Client: The target is YigI, a bacterial medium/long-chain acyl-CoA thioesterase. Its site is a stretch of beta sheet and an adjoining loop, and the binder is a 75-residue minibinder.

Target sequence: MDAKYQEFLMGDFSQGFTKYIGMEAVSSSDGKFESRMVITENHRQQDGFVHAGAVSTLADHTAGYSAFTLAGEENQILTIEFKINFLAPAHGDSLVCRSEVIRSGRKIMVTESRVYDVNGGEEKMTALAIFTMAVVPKKELVR

Starting binder: SENLTPEERARDNREFVEDLQVVIRRLREAGQSEASVQESADLIVGYVAGAPWANAELMAGLRQVMREAGLKVHN

The predicted pose of the binder on its target:
């Protein structure tokens, strides 16, 4: 991945909705993307745990950007389907997501997100998700 | 792509087959139910079936992966 494209992806990660809920890019390399999200009361469900929707959004968005690192500027990444396992309740001060491309194909990529609940600097995995993603040339997308 | 040689198409078909195998394996390793694994496989195969680059050999290979994994195969 060339350095200008990497810089673009790191800056592109948090816009609109993802910026609104506080997602931040941390690092990226070929087939990998790391993000974080500081947890506020707006992320918590009525029992004080991080809402599953917030966890899921972080997992999906970070996985997509891991795929972008390999797909290049000419392609869009679209989620076909995914499954997420909520392994433990998240109650910490922030979340960290580490995503990786497991299979890199011309038409399909398989990616994985590991989401960690961070409490006092200690990380514990709270979710694991596996995504199947379509690689679609941008020129084929209808505007 | 519509410009693939027969050898390139065979390689792409093998890659799609492997992609499905990896998804099934990773979902099971993650503790997903068989119903959940079945749903993911059906969605992936359905996506490929609707793609303009799909072909009969590819679809037969994907159905074979599902059979070998103990999943239901839809006609």

How do they fit together?

Consultant: Every structure I describe, and every gain, loss or lack of change, is a computed estimate rather than a measurement. Binder helix 1 lies across the target's hydrophobic I108, V110 and I130, with acidic side chains reaching target R103 and R106. Helix 2 covers target I80, E81, K83 and T132, while binder loops meet target N85 and K107.

Client: What does the first step, S36E in the binder, do?

Consultant: Predicted binding is far weaker. S36, in helix 2, only grazes target K83, and with glutamate the binder has no reliable placement. An acid near a lysine looks attractive, but there may be too little room for it. The start remains the running best.

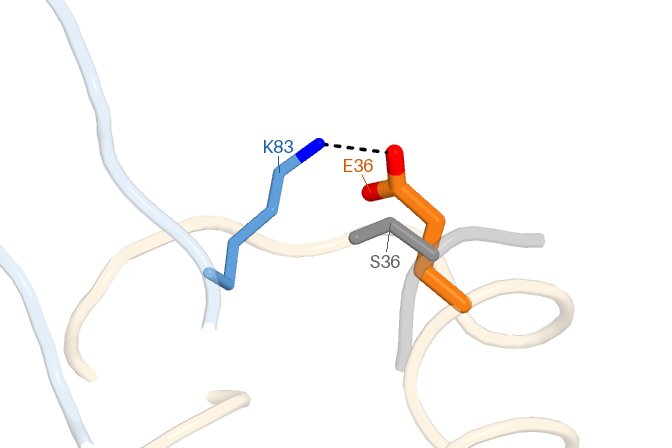
S36E beside target K83, with the old side chain gray, the new one orange and target residues blue. Here and below, any dashes link polar atoms that lie close in one sampled model; a bond that most other predictions lack is treated as absent in the text.

Client: What about Q32E?

Consultant: It is predicted to be strongly deleterious. Binder loop residue Q32 rests against target K83 and hydrogen-bonds to target N85, whereas the variant's position is uncertain. Glutamate has a similar shape but cannot donate a hydrogen bond, which may be what this spot requires.

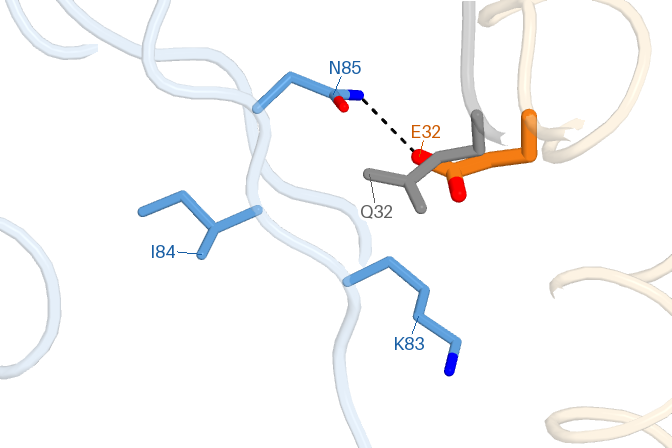
Q32E with target K83, I84 and N85.

Client: How does E39S/W53Y fare?

Consultant: The pair is predicted to bind better and becomes the running best. In helix 2, S39 gives up the salt bridge E39 made with target K83, while loop residue Y53 lies against target K107 as the tryptophan did. Binder E15 gains a hydrogen bond to the backbone of target R106, though binder R11 also approaches that like-charged arginine. This step alone cannot assign the credit to either mutation.

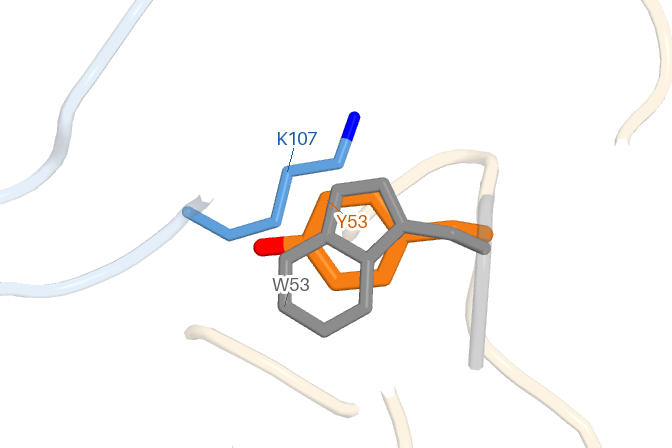
W53Y next to target K107.

Client: And D19G/Y47T on top of that?

Consultant: That variant is predicted to bind far worse, with no dependable pose. D19, in helix 1, formed a salt bridge with target R103 and touched I108; Y47, in helix 2, covered target I80 and A134. Glycine can loosen a helix and threonine has much less reach than tyrosine, so either could be responsible.

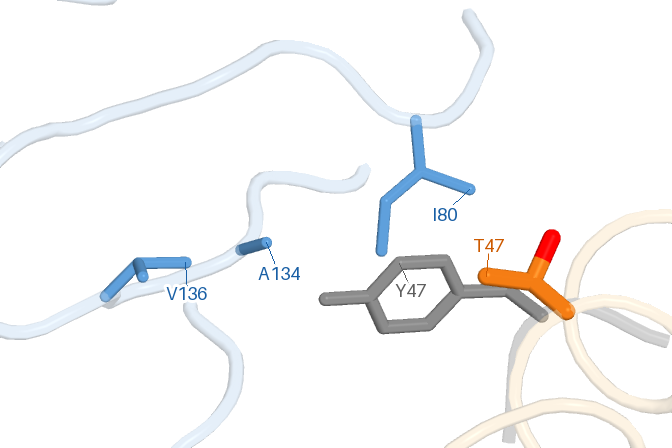
Y47T with target I80, A134 and V136, the variant laid onto the earlier design's pose.

Client: What happens with F16E/S36D?

Consultant: Together they are predicted to be severely damaging, and the docking becomes uncertain. F16, in helix 1, lay against target K107 and I108, a contact that probably suits a nonpolar side chain. But the pair also puts an acid at binder position 36 again, near target K83, so the blame cannot be separated.

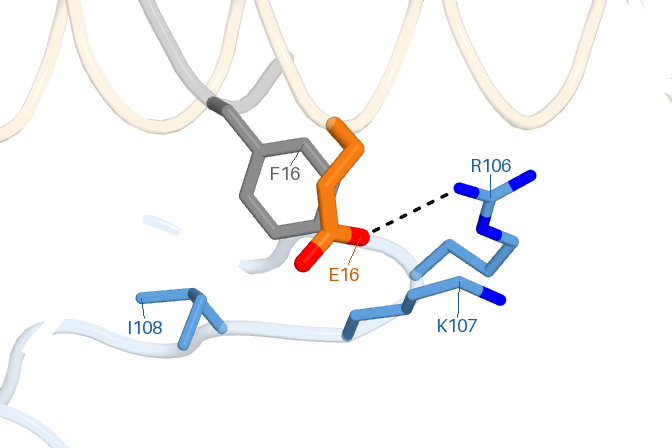
F16E near target R106, K107 and I108.

Client: What of L27D/Y47I?

Consultant: Predicted binding is much weaker, and no convincing complex emerges. L27, in helix 1, sat against target K83 and I130, where aspartate would plausibly pay a price for shedding water. Isoleucine at binder position 47 stays hydrophobic but may not span target I80 and A134 as the ring did. Neither mutation is isolated here.

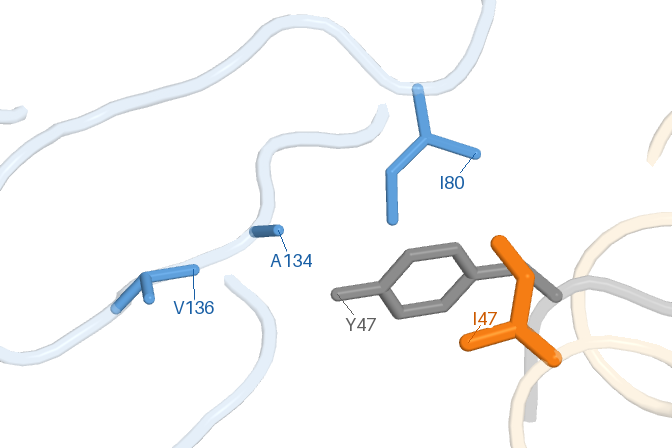
Y47I with target I80, A134 and V136.

Client: How about L43E?

Consultant: This mutation is predicted to be beneficial, and it joins E39S/W53Y in the running best. Both side chains lean from helix 2 onto target E81. Binder Q32 and S36 now fit more closely against target N85 and K83, respectively, while binder A30 loses its backbone hydrogen bond to N85. The contacts don't really explain why an acid beside an acid helps.

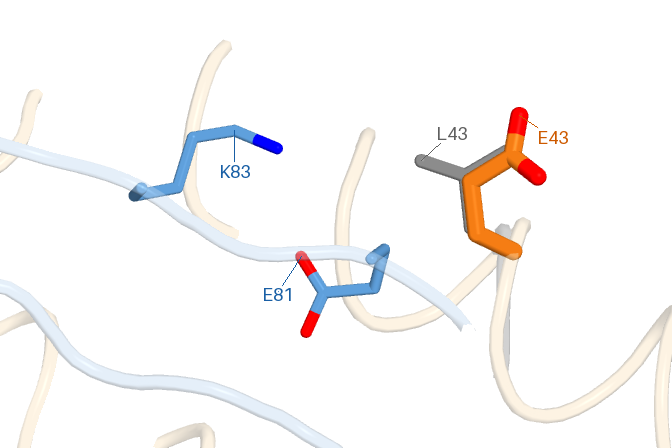
L43E beside target E81 and K83.

Client: What does Y53Q do?

Consultant: The design is predicted to bind much worse. The tyrosine lay along target K107, and with glutamine the binder cannot be placed with confidence. A flat ring probably covers the lysine's hydrocarbon stem better than a flexible amide does.

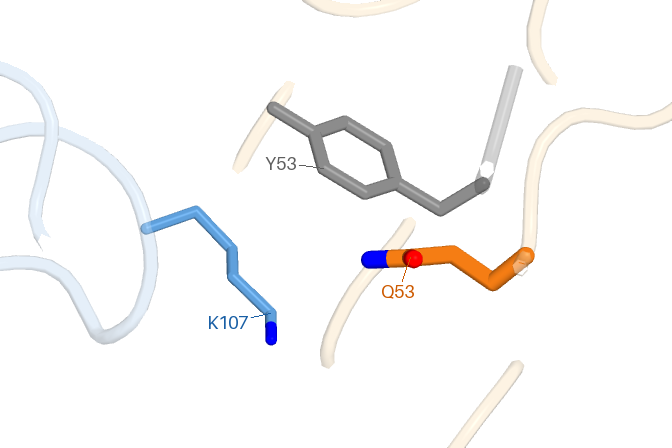
Y53Q and target K107.

Client: And going back with Y53W?

Consultant: It is predicted to be neutral, so the running best keeps Y53. Tryptophan preserves the contact with target K107, with some rearrangement elsewhere. Either ring seems to serve, which suggests that E39S drove the earlier paired gain, although the background now includes L43E.

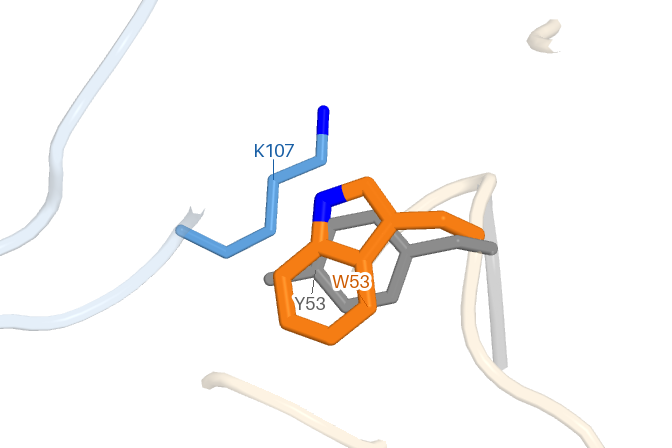
Y53W alongside target K107.

Client: What comes of I44Y/Y53V?

Consultant: The combination is predicted to be highly deleterious, leaving the binding mode unresolved. I44, in helix 2, touched target T132, where tyrosine may be too bulky. Valine meanwhile removes the ring beside target K107. Either change could account for the loss.

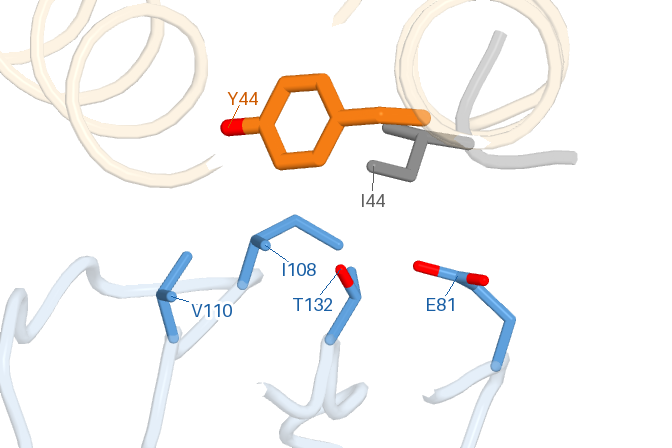
I44Y among target E81, I108, V110 and T132.

Client: How does Q32V compare with the running best?

Consultant: Its predicted binding is far weaker, with no trustworthy arrangement of the chains. Binder Q32 touched target K83 and N85 and hydrogen-bonded to the latter, a bond valine's side chain cannot make. Taken with Q32E, this points to a need for the amide itself.

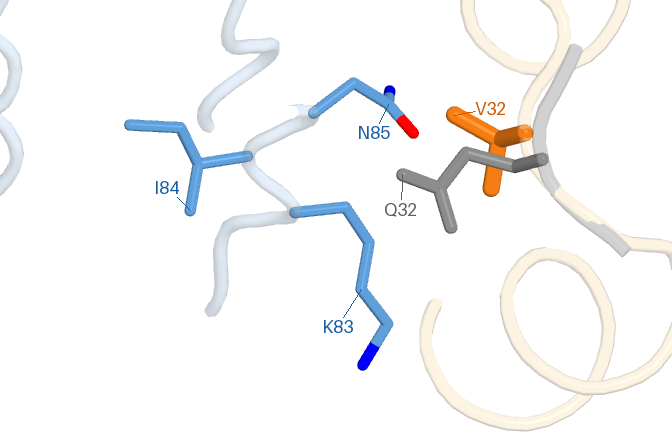
Q32V near target K83, I84 and N85.

Client: What about D19W?

Consultant: It is predicted to be very damaging. Tryptophan reaches target V110 and T132, abandoning the aspartate's salt bridge with R103 and contact with I108. Binder E15 loses its backbone hydrogen bond to target R103, and binder V22 comes off target V110. The large ring seems to make its contacts at its neighbors' expense.

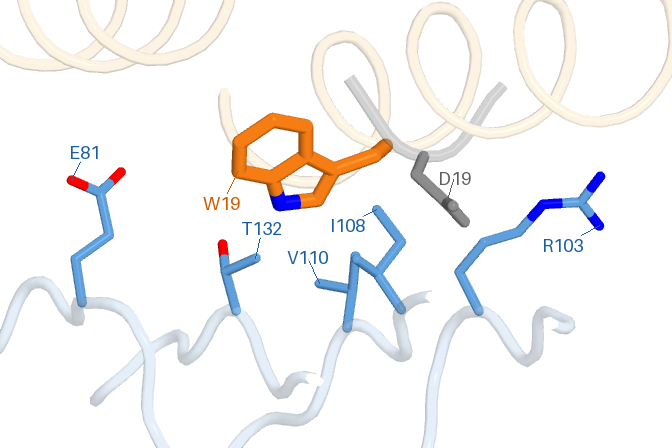
D19W with target E81, R103, I108, V110 and T132.

Client: And Y53E?

Consultant: Predicted binding is again much weaker. Glutamate could in principle pair with target K107, but no settled pose appears. Opposite charge apparently does not replace the ring's packing against that lysine.

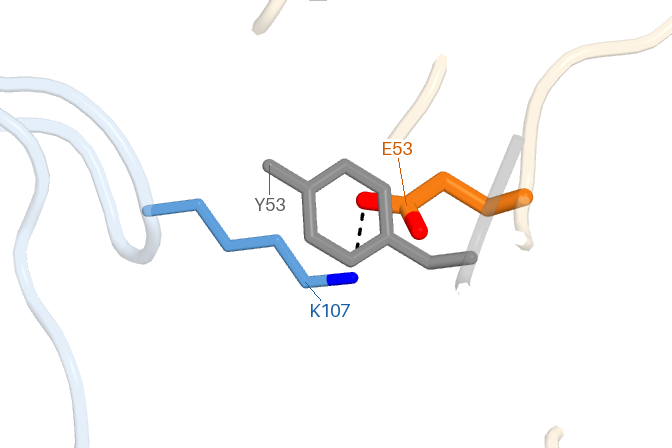
Y53E beside target K107.

Client: What is the effect of S40V?

Consultant: The variant is predicted to bind far worse, and its placement is unclear. S40, in helix 2, hydrogen-bonds to target E81 and K83. Valine removes the hydroxyl and probably pushes a branched, nonpolar group against those charges.

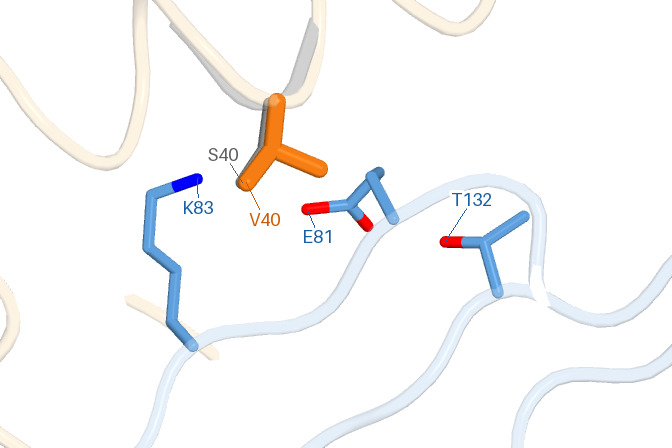
S40V with target E81, K83 and T132, the variant overlaid on the earlier design's pose.

Client: How does D19E do?

Consultant: It is predicted to be strongly deleterious. Glutamate keeps the salt bridge with target R103 and adds hydrogen bonds to the target backbone at R106, K107 and I108. However, the binder shifts, and its D12 and E15 exchange their old partners for new interactions. The longer side chain may draw helix 1 into a poorer position, so added contacts need not mean improvement.

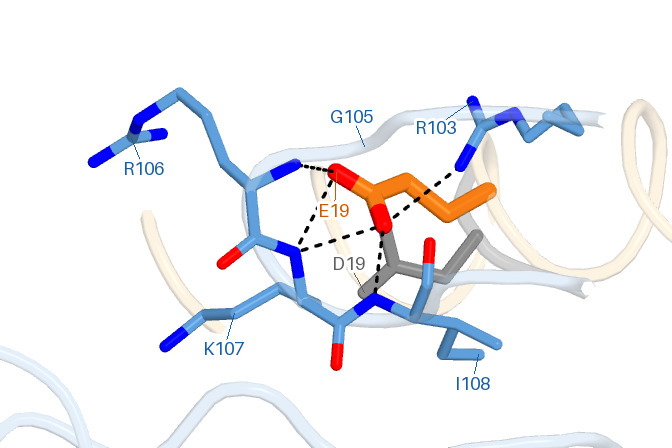
D19E with target R103 and G105 through I108, the old binder laid onto the new pose.

Client: What does Y53D give?

Consultant: Much weaker predicted binding, without a credible pose. Aspartate is short and offers little surface to target K107, where the tyrosine rested. That fits the inference from glutamine and glutamate that this position prefers a ring.

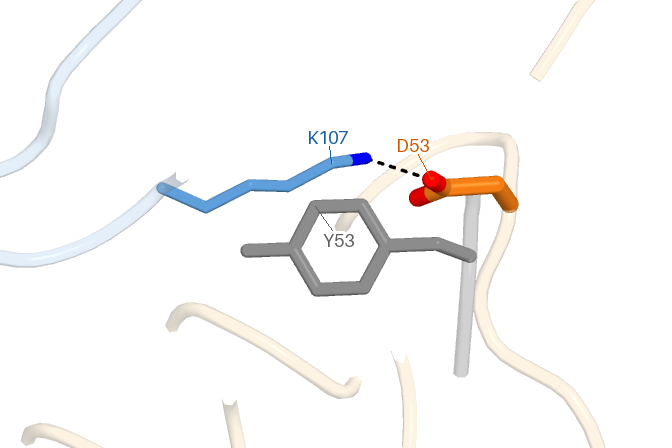
Y53D near target K107.

Client: And D19A?

Consultant: This one is predicted to be advantageous and is carried into the running best. Alanine keeps the contact with target I108 but loses the salt bridge with R103. Binder D12 gains a salt bridge with target K107, and binder E15 settles against target G105. Given the tryptophan and glutamate results, compactness seems to matter more here than charge. Alanine also favors a helix, unlike glycine, which appeared only alongside Y47T.

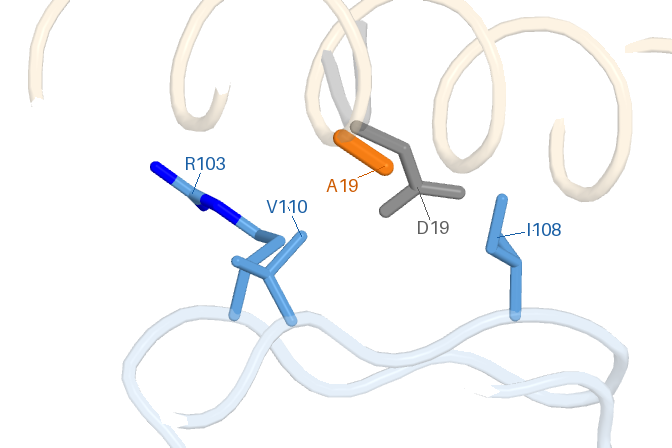
D19A with target R103, I108 and V110.

Client: What happens with F16M/I44L?

Consultant: The pair is predicted to be tolerated, with essentially no change, so the running best stands. Binder M16 still meets target K107 and I108, and binder L44 still meets target T132. Binder Y47 picks up target I108, while binder D12 loses its bridge to target K107. Similar hydrophobic side chains appear able to do the same jobs.

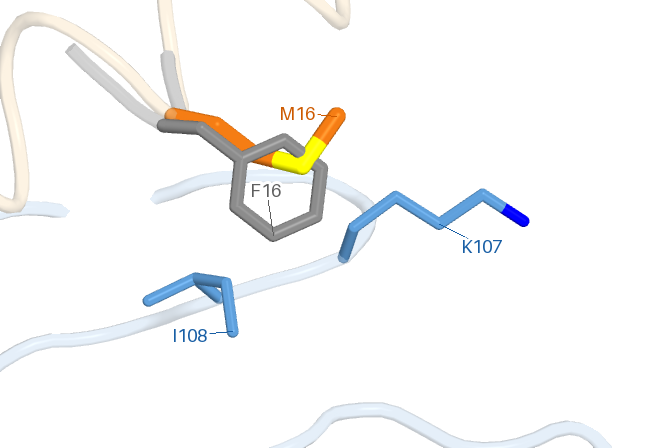
F16M beside target K107 and I108.

Client: Which design is best overall?

Consultant: The one carrying D19A/E39S/L43E/W53Y. It is predicted to bind far better than the start, and its interface is modelled with confidence.

Its sequence: SENLTPEERARDNREFVEALQVVIRRLREAGQSEASVQSSADEIVGYVAGAPYANAELMAGLRQVMREAGLKVHN

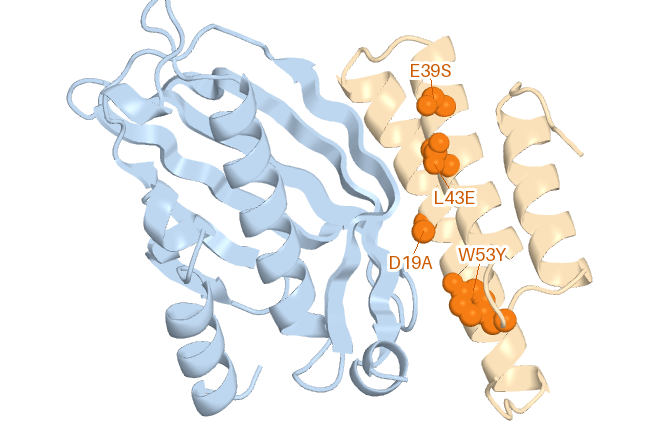
The whole final complex, with the target pale blue, the binder pale orange and side chains that differ from the start as orange spheres.

Client: So what does this target want from a binder?

Consultant: The predictions favor nonpolar coverage of the sheet. On helix 1, that means a sizable hydrophobic residue at 16 and a compact alanine at 19 against target I108, with binder V22, V23 and L27 covering target V110 and I130. On helix 2, it means an aliphatic residue at 44 against target T132 and tyrosine at 47 over target I80 and A134. The evidence for binder positions 16, 27, 44 and 47 comes only from paired mutations, and that for 22 and 23 only from contacts.

Around that core, they favor glutamine at 32 for target N85, serine at 40 for target E81 and K83, and tyrosine or tryptophan at 53 for target K107. Binder E43 and probably S39 help for less clear reasons. Modelled salt bridges, unprobed by mutation, link binder E2 and D12 to target R106 and K107, binder E18 to target R103, and binder R26 to target E112.

They disfavor longer side chains at binder position 19, loss of the amide at 32 or the hydroxyl at 40, and acids placed at 32, 36 or 53 merely because a target lysine is close.